# Side-chain swaps in a nanobody designed against ribosomal protein eL30

The starting design is a nanobody (VHH) that rests its CDR loops and part of its framework against eL30, a protein of the eukaryotic large ribosomal subunit. All structures and outcomes described here are computed predictions, and none has been measured experimentally.

Target sequence: MAAGKKQKKALESINTKLALVMKSGKCVLGLKQSLKTLRQGKSKLVIIANNTSPLRVSEIEYYAMLSKTDVFQYSGNNIELGTACGKYFRVATLSITDPGDSDIIKTIPTDQANQ

Starting binder: QVQLVESGGGLVQPGGSLRLSCVASGFIYSPDSQYIWGWFRQAPGKEREGLSRISSGAGGVTSYSDSVKGRFTISRDNAKNTVYLQMNSLKPEDTAVYYCARVEFGPDEDDEERYWGQGTQVTVSS

Predicted starting complex, target first:
Amino acid sequence: MAAGKKQKKALESINTKLALVMKSGKCVLGLKQSLKTLRQGKSKLVIIANNTSPLRVSEIEYYAMLSKTDVFQYSGNNIELGTACGKYFRVATLSITDPGDSDIIKTIPTDQANQ
Amino acid sequence: QVQLVESGGGLVQPGGSLRLSCVASGFIYSPDSQYIWGWFRQAPGKEREGLSRISSGAGGVTSYSDSVKGRFTISRDNAKNTVYLQMNSLKPEDTAVYYCARVEFGPDEDDEERYWGQGTQVTVSS
Repeated sequence: MAAGKKQKKALESINTKLALVMKSGKCVLGLKQSLKTLRQGKSKLVIIANNTSPLRVSEIEYYAMLSKTDVFQYSGNNIELGTACGKYFRVATLSITDPGDSDIIKTIPTDQANQ
Repeated sequence: QVQLVESGGGLVQPGGSLRLSCVASGFIYSPDSQYIWGWFRQAPGKEREGLSRISSGAGGVTSYSDSVKGRFTISRDNAKNTVYLQMNSLKPEDTAVYYCARVEFGPDEDDEERYWGQGTQVTVSS
């Protein structure tokens, strides 16, 4: 099996779970709102697009570490992440505060413990 | 300057299929520009509803509204600057004017421009 096929299937699975969060759960889009949810202790998972500047990534990871919130680096860019969220604009950072019916919190590969 | 033209609408019986096309012409930011194609519809007396979208890039991330997921499929042909909407298992509730949209993204974070087509009528009835 080609590595590209596995990566595409994994991305499609995450996109499906994100779509369900957008339908049934609660999340905020954008850096400022995402950091706010981290400071308030409301965030369950933060997702970062793959074209986010290293400075922004470090800032997000710092606040996530303090709040003990997992961070997932999405394999697509901010246009692709925005599209996965059902939007017609760029989304570089998002914070899930309520996954709703989605199992994204339980199944997102933030630690690759599958050996 | 960018012009979007829909085609493929018409009258169809319930359970039938239609394929909509939307061709973009005119100037774009650059050959390497990023974009999102979208399909929307608006029935009389209702708000415009987003149905599906596909991003630029090799993988082409797609997303669908619940009302059409499983029945409609968005696709594109980059060589023809065309987006498609394959509509299967059509219902009378799908009767609406269908619009394509395209958002072009420039190099700066705030650079985006949205374009709409004029629409094509789809009518599903016996």

Numbering runs sequentially along each chain and follows no antibody scheme. The binder covers a target helix bearing I79, E80, T83 and A84, and the following loop from G86 to R90. On the helix, binder Q34 meets I79, S55 meets T83, and V61 lies across E80, T83 and A84. Binder I36, F40 and R53 gather around target Y88, which hydrogen-bonds to R53 and the backbone of S52. In CDR3, F105 lies against target I79, F89 and R90, while G106, D108 and E109 make backbone hydrogen bonds to R90. Framework D66 forms a salt bridge with target K23.

Each round applies one or more swaps to the parent sequence, the best design so far, and is judged against it.

## Round 1: F105E

F105E greatly reduces predicted binding. The CDR3 phenylalanine lies against target I79, F89 and R90, whereas the glutamate variant cannot be placed reliably. A carboxylate might seem a good partner for arginine, but it probably cannot replace a broad ring beside the nonpolar I79 and F89.

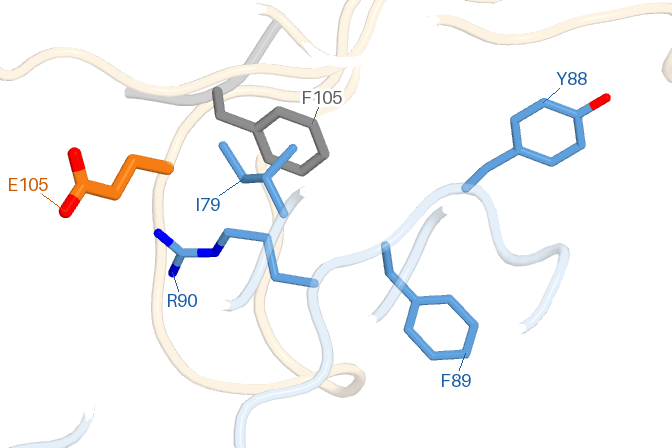
F105E, with the old side chain in gray, the new one in orange, and target I79, Y88, F89 and R90 in blue. These views use one predicted model apiece and draw its polar contacts as dashes; the description keeps to bonds found in a majority of the models.

## Round 2: G106S/R114G

With G106S/R114G, predicted binding is reduced. In the parent sequence, the G106 backbone hydrogen-bonds to target R90, and R114 only grazes target Y88. The variant's position is uncertain. Removing one glycine and adding another may alter the shapes CDR3 prefers, though the two effects cannot be separated.

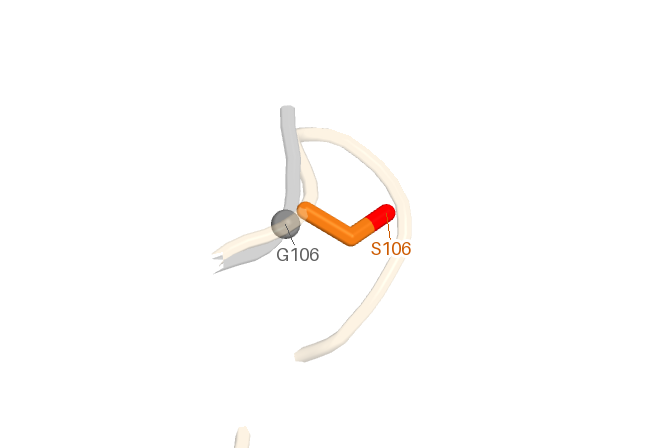
G106S, overlaid on the parent's pose, with no target residue near enough to draw.

## Round 3: Y35K/S55N

Predicted binding is sharply reduced by Y35K/S55N. Binder Y35 in CDR1 has only marginal contact with target I79, while S55 in CDR2 sits against T83. No dependable pose emerges for the variant. Asparagine may crowd the helix, or lysine may support CDR1 less well than an aromatic ring does.

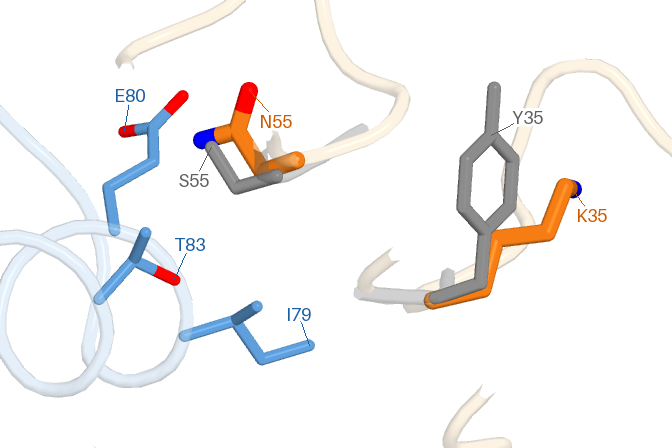
Y35K/S55N, superimposed on the parent's pose beside target I79, E80 and T83.

## Round 4: I36W

I36W leaves predicted binding greatly reduced. The CDR1 isoleucine spans target I79 and Y88, and with tryptophan the model no longer settles on a clear arrangement. Both side chains are hydrophobic, so the likelier problem is fitting a large, rigid indole between the target's helix and loop.

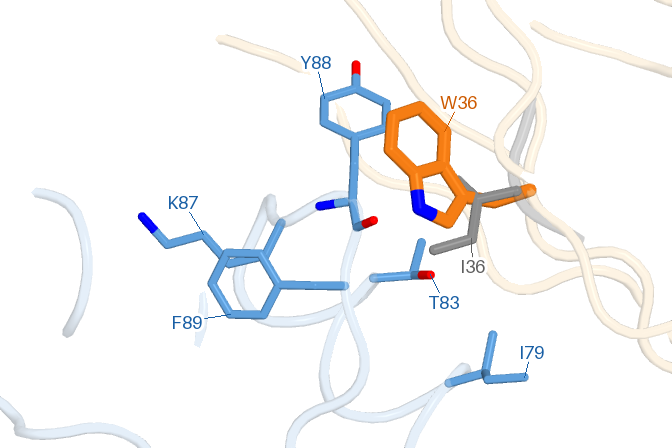
I36W, placed on the parent's pose among target I79, T83, K87, Y88 and F89.

## Round 5: S56R/V61S

The CDR2 pair S56R/V61S strongly reduces predicted binding. Binder V61 covers target E80, T83 and A84, while S56 merely brushes E80. Arginine could in principle pair with that glutamate, but the variant has no trustworthy pose to show it. The loss of valine's nonpolar surface, the added bulk of arginine, or both may be responsible.

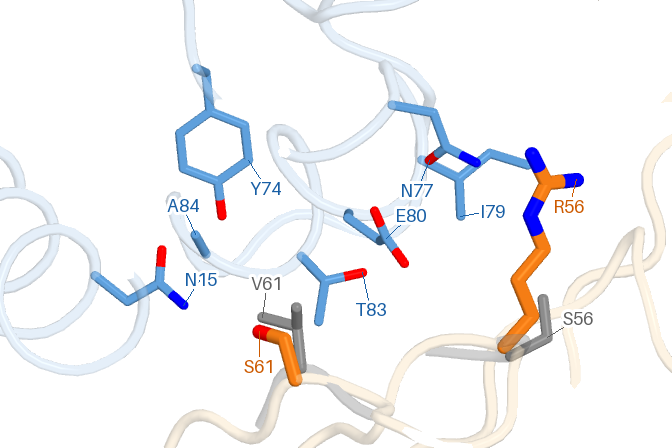
S56R/V61S, overlaid on the parent's pose near target residues including I79, E80, T83 and A84.

## Round 6: Y35F

Y35F improves predicted binding and enters the parent sequence. Phenylalanine, like tyrosine, only skims target I79, although binder S55 now gains contact with E80. Removing the hydroxyl while keeping the ring may let the neighbouring loops settle differently, which would make the benefit indirect.

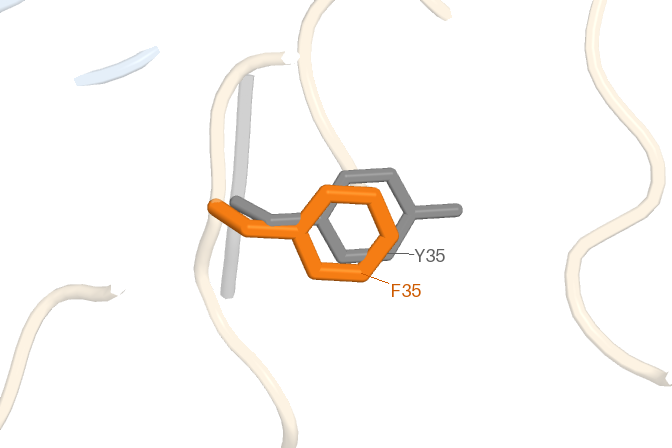
Y35F, with no target residue within drawing distance.

## Round 7: V61I/F105L

For V61I/F105L, predicted binding is greatly reduced. Binder V61 rests on the target helix and F105 on I79, F89 and R90, and the variant cannot be positioned with confidence. Both swaps preserve hydrophobic character, suggesting that shape matters at one or both sites: isoleucine adds a carbon, and leucine lacks a flat aromatic face.

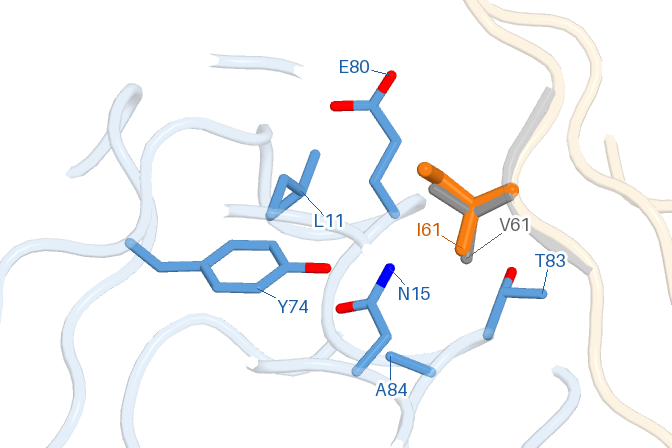
V61I, set on the parent's pose with target L11, N15, Y74, E80, T83 and A84.

## Round 8: S55Y

S55Y reduces predicted binding by a wide margin. The small serine fits against target E80 and T83, while the tyrosine variant has no well-defined placement. There is probably too little room for a ring where CDR2 approaches the helix.

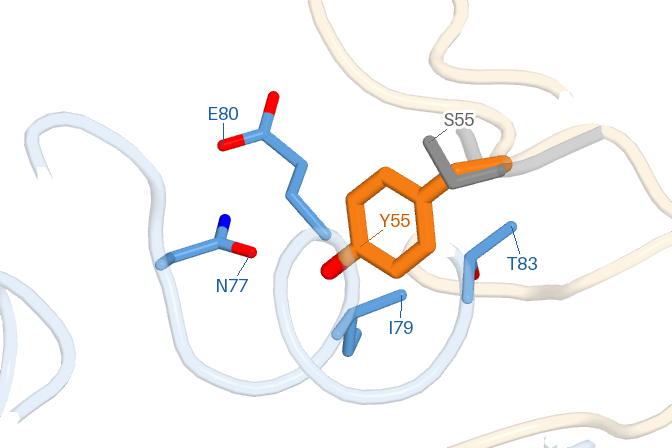
S55Y, superimposed on the parent's pose near target N77, I79, E80 and T83.

## Round 9: E112Q

Predicted binding is improved by E112Q, which is carried forward with Y35F. Before and after the swap, this CDR3 residue makes only glancing contact with target Y88 and F89, so the contacts do not explain the gain. A neutral amide may simply be easier to accommodate than a charge beside these aromatic rings.

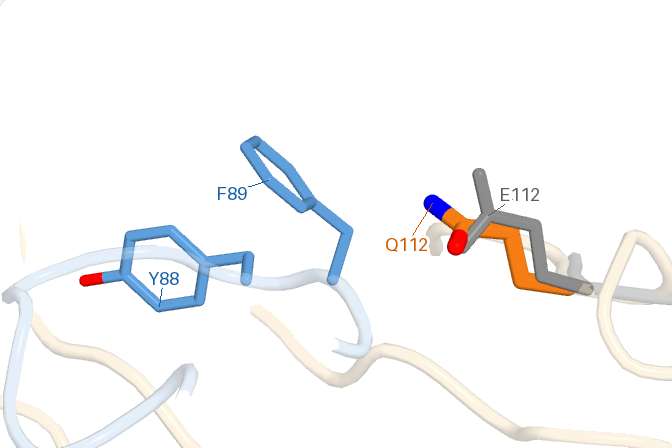
E112Q beside target Y88 and F89.

## Round 10: G38D/R53H

Under G38D/R53H, predicted binding is severely reduced. Binder R53 reaches along target T83, G86 and Y88 and hydrogen-bonds to Y88, which G38 only just meets. The variant lacks a reliable pose. Histidine may be too short to reproduce arginine's contacts, and aspartate may push a charge into a confined space, but neither swap is tested alone.

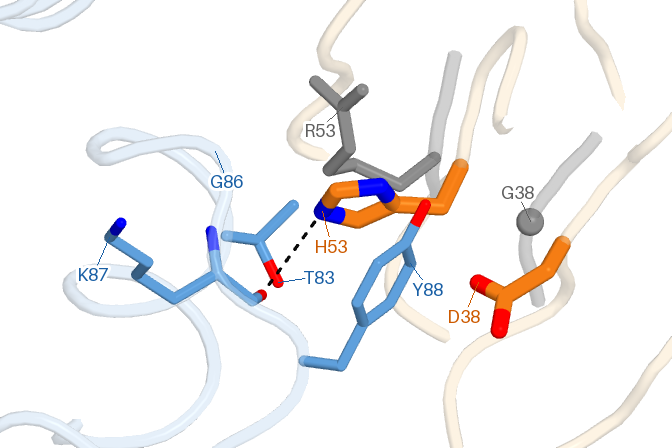
G38D/R53H with target T83, G86, K87 and Y88.

## Round 11: I36M/E109P

With I36M/E109P, predicted binding is improved, and both swaps join the parent sequence. Binder M36 keeps the contact with target Y88 and exchanges I79 for T83. Binder E109, by now only lightly touching target R56 and R90, gives way to a proline whose backbone hydrogen-bonds to R90. The backbone of binder D111 also gains a bond to R90, while Q34 loses its bond to that residue and S55 loses contact with T83.

Flexible methionine may fit where tryptophan does not, and proline may hold CDR3 in a shape that presents backbone carbonyls to the arginine. The credit belongs to the pair.

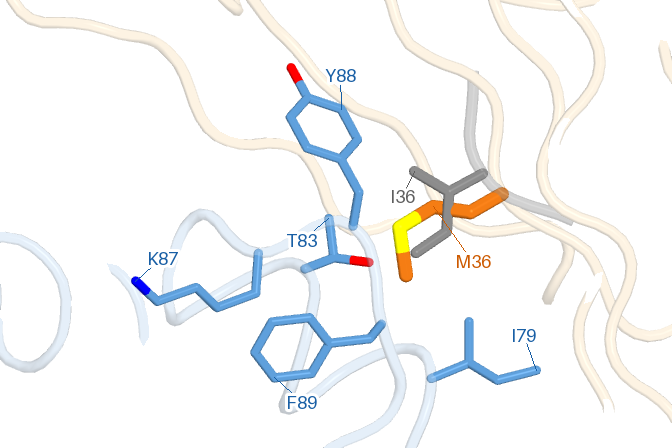
I36M among target I79, T83, K87, Y88 and F89.

## Round 12: G106D

G106D sharply reduces predicted binding. Glycine engages target R90 through its backbone, and the aspartate variant yields no convincing pose despite its complementary charge. Glycine may permit a tight turn or close approach that a side chain hinders, a reading also consistent with G106S/R114G.

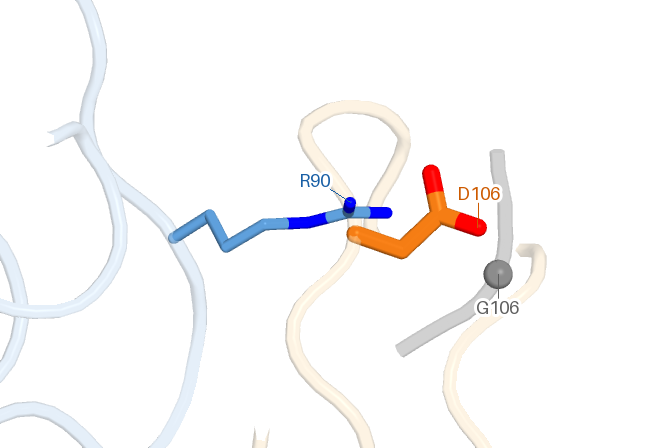
G106D, overlaid on the parent's pose next to target R90.

## Round 13: S56N/V61P

Predicted binding is much reduced with S56N/V61P. Binder S56 now lies at the fringe of target I79, and V61 still covers E80, T83 and A84. Where the variant sits is unclear. Proline removes a backbone NH and could distort CDR2, although asparagine may also contribute.

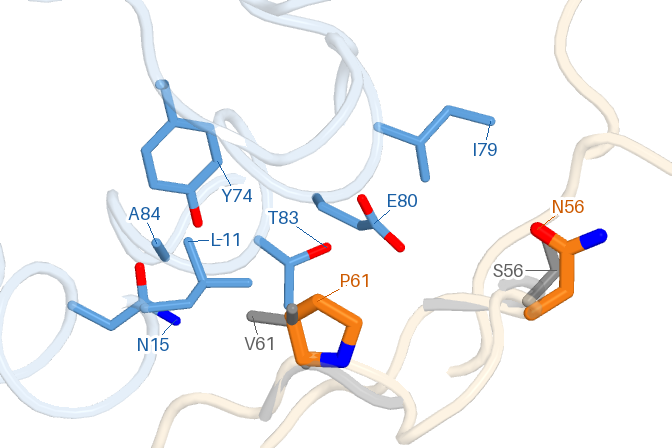
S56N/V61P, placed on the parent's pose near target residues including I79, E80, T83 and A84.

## Round 14: V61R/F105W

V61R/F105W brings a large reduction in predicted binding. Valine's fit on the target helix and phenylalanine's against I79, F89 and R90 give way to an unresolved pose. Both replacements are larger, so crowding at either site could outweigh any attraction between the new arginine and target E80.

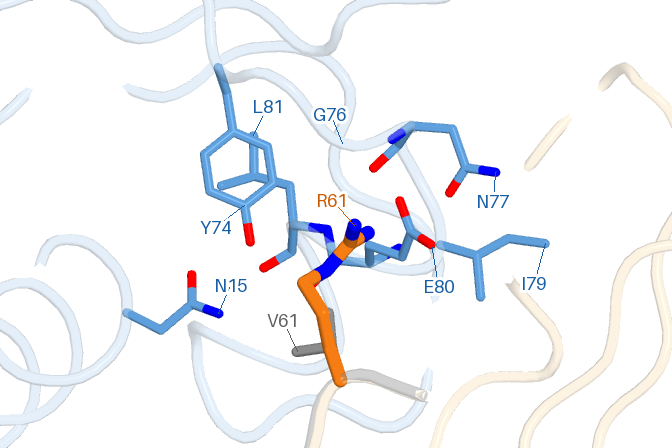
V61R, set on the parent's pose with target N15, Y74, G76, N77, I79, E80 and L81.

## Round 15: V103W

With V103W, predicted binding is greatly reduced. The CDR3 valine scarcely reaches target Y88, whereas tryptophan presses against it. Elsewhere, binder S52 loses its backbone hydrogen bond to Y88, and S63 loses its bond to the backbone of target T83. The larger ring appears to gain its contact by disturbing the framework's fit.

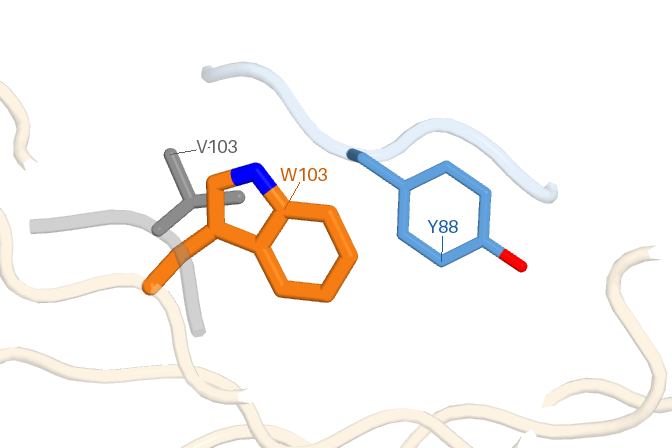
V103W beside target Y88.

## The combined design: Y35F/I36M/E109P/E112Q

The best design of the series carries Y35F/I36M/E109P/E112Q. Its predicted binding is greatly improved over the start, and its interface is modelled with confidence.

Final binder: QVQLVESGGGLVQPGGSLRLSCVASGFIYSPDSQFMWGWFRQAPGKEREGLSRISSGAGGVTSYSDSVKGRFTISRDNAKNTVYLQMNSLKPEDTAVYYCARVEFGPDPDDQERYWGQGTQVTVSS

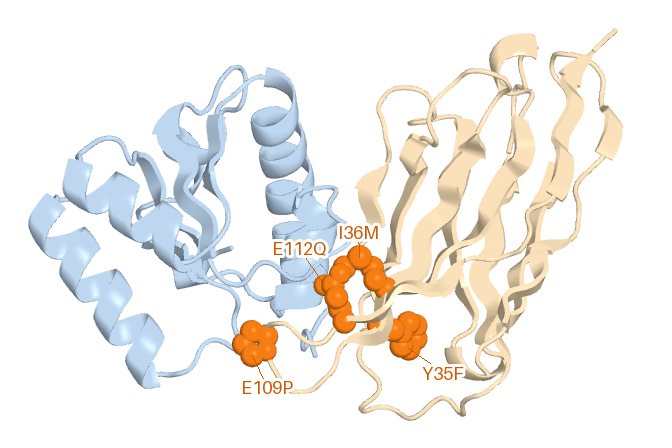
The whole final complex, with the target in pale blue, the binder in pale orange, and side chains that differ from the start as orange spheres.

## What eL30 asks of a binder

Along the target helix, the predictions favor compact binder residues: a small S55 beside E80 and a nonpolar V61 over E80, T83 and A84. Every replacement of V61 accompanies another swap, so the case for valine is suggestive only.

Around target Y88, the favored design places a flexible, hydrophobic M36, an aromatic F40 and the long side chains of R53 and R114, with a modest valine at 103. It retains the framework hydrogen bonds from S52 and S63 and the salt bridge from D66 to target K23. At the margins, the predictions prefer phenylalanine to tyrosine at binder position 35 and glutamine to glutamate at 112.

At target R90, they favor an aromatic F105 that also reaches I79 and F89, together with backbone hydrogen bonds from G106, D108, P109 and D111. They argue against acidic side chains at binder positions 105 and 106, however attractive the nearby arginine looks, and against bulky rings at 36, 55 and 103.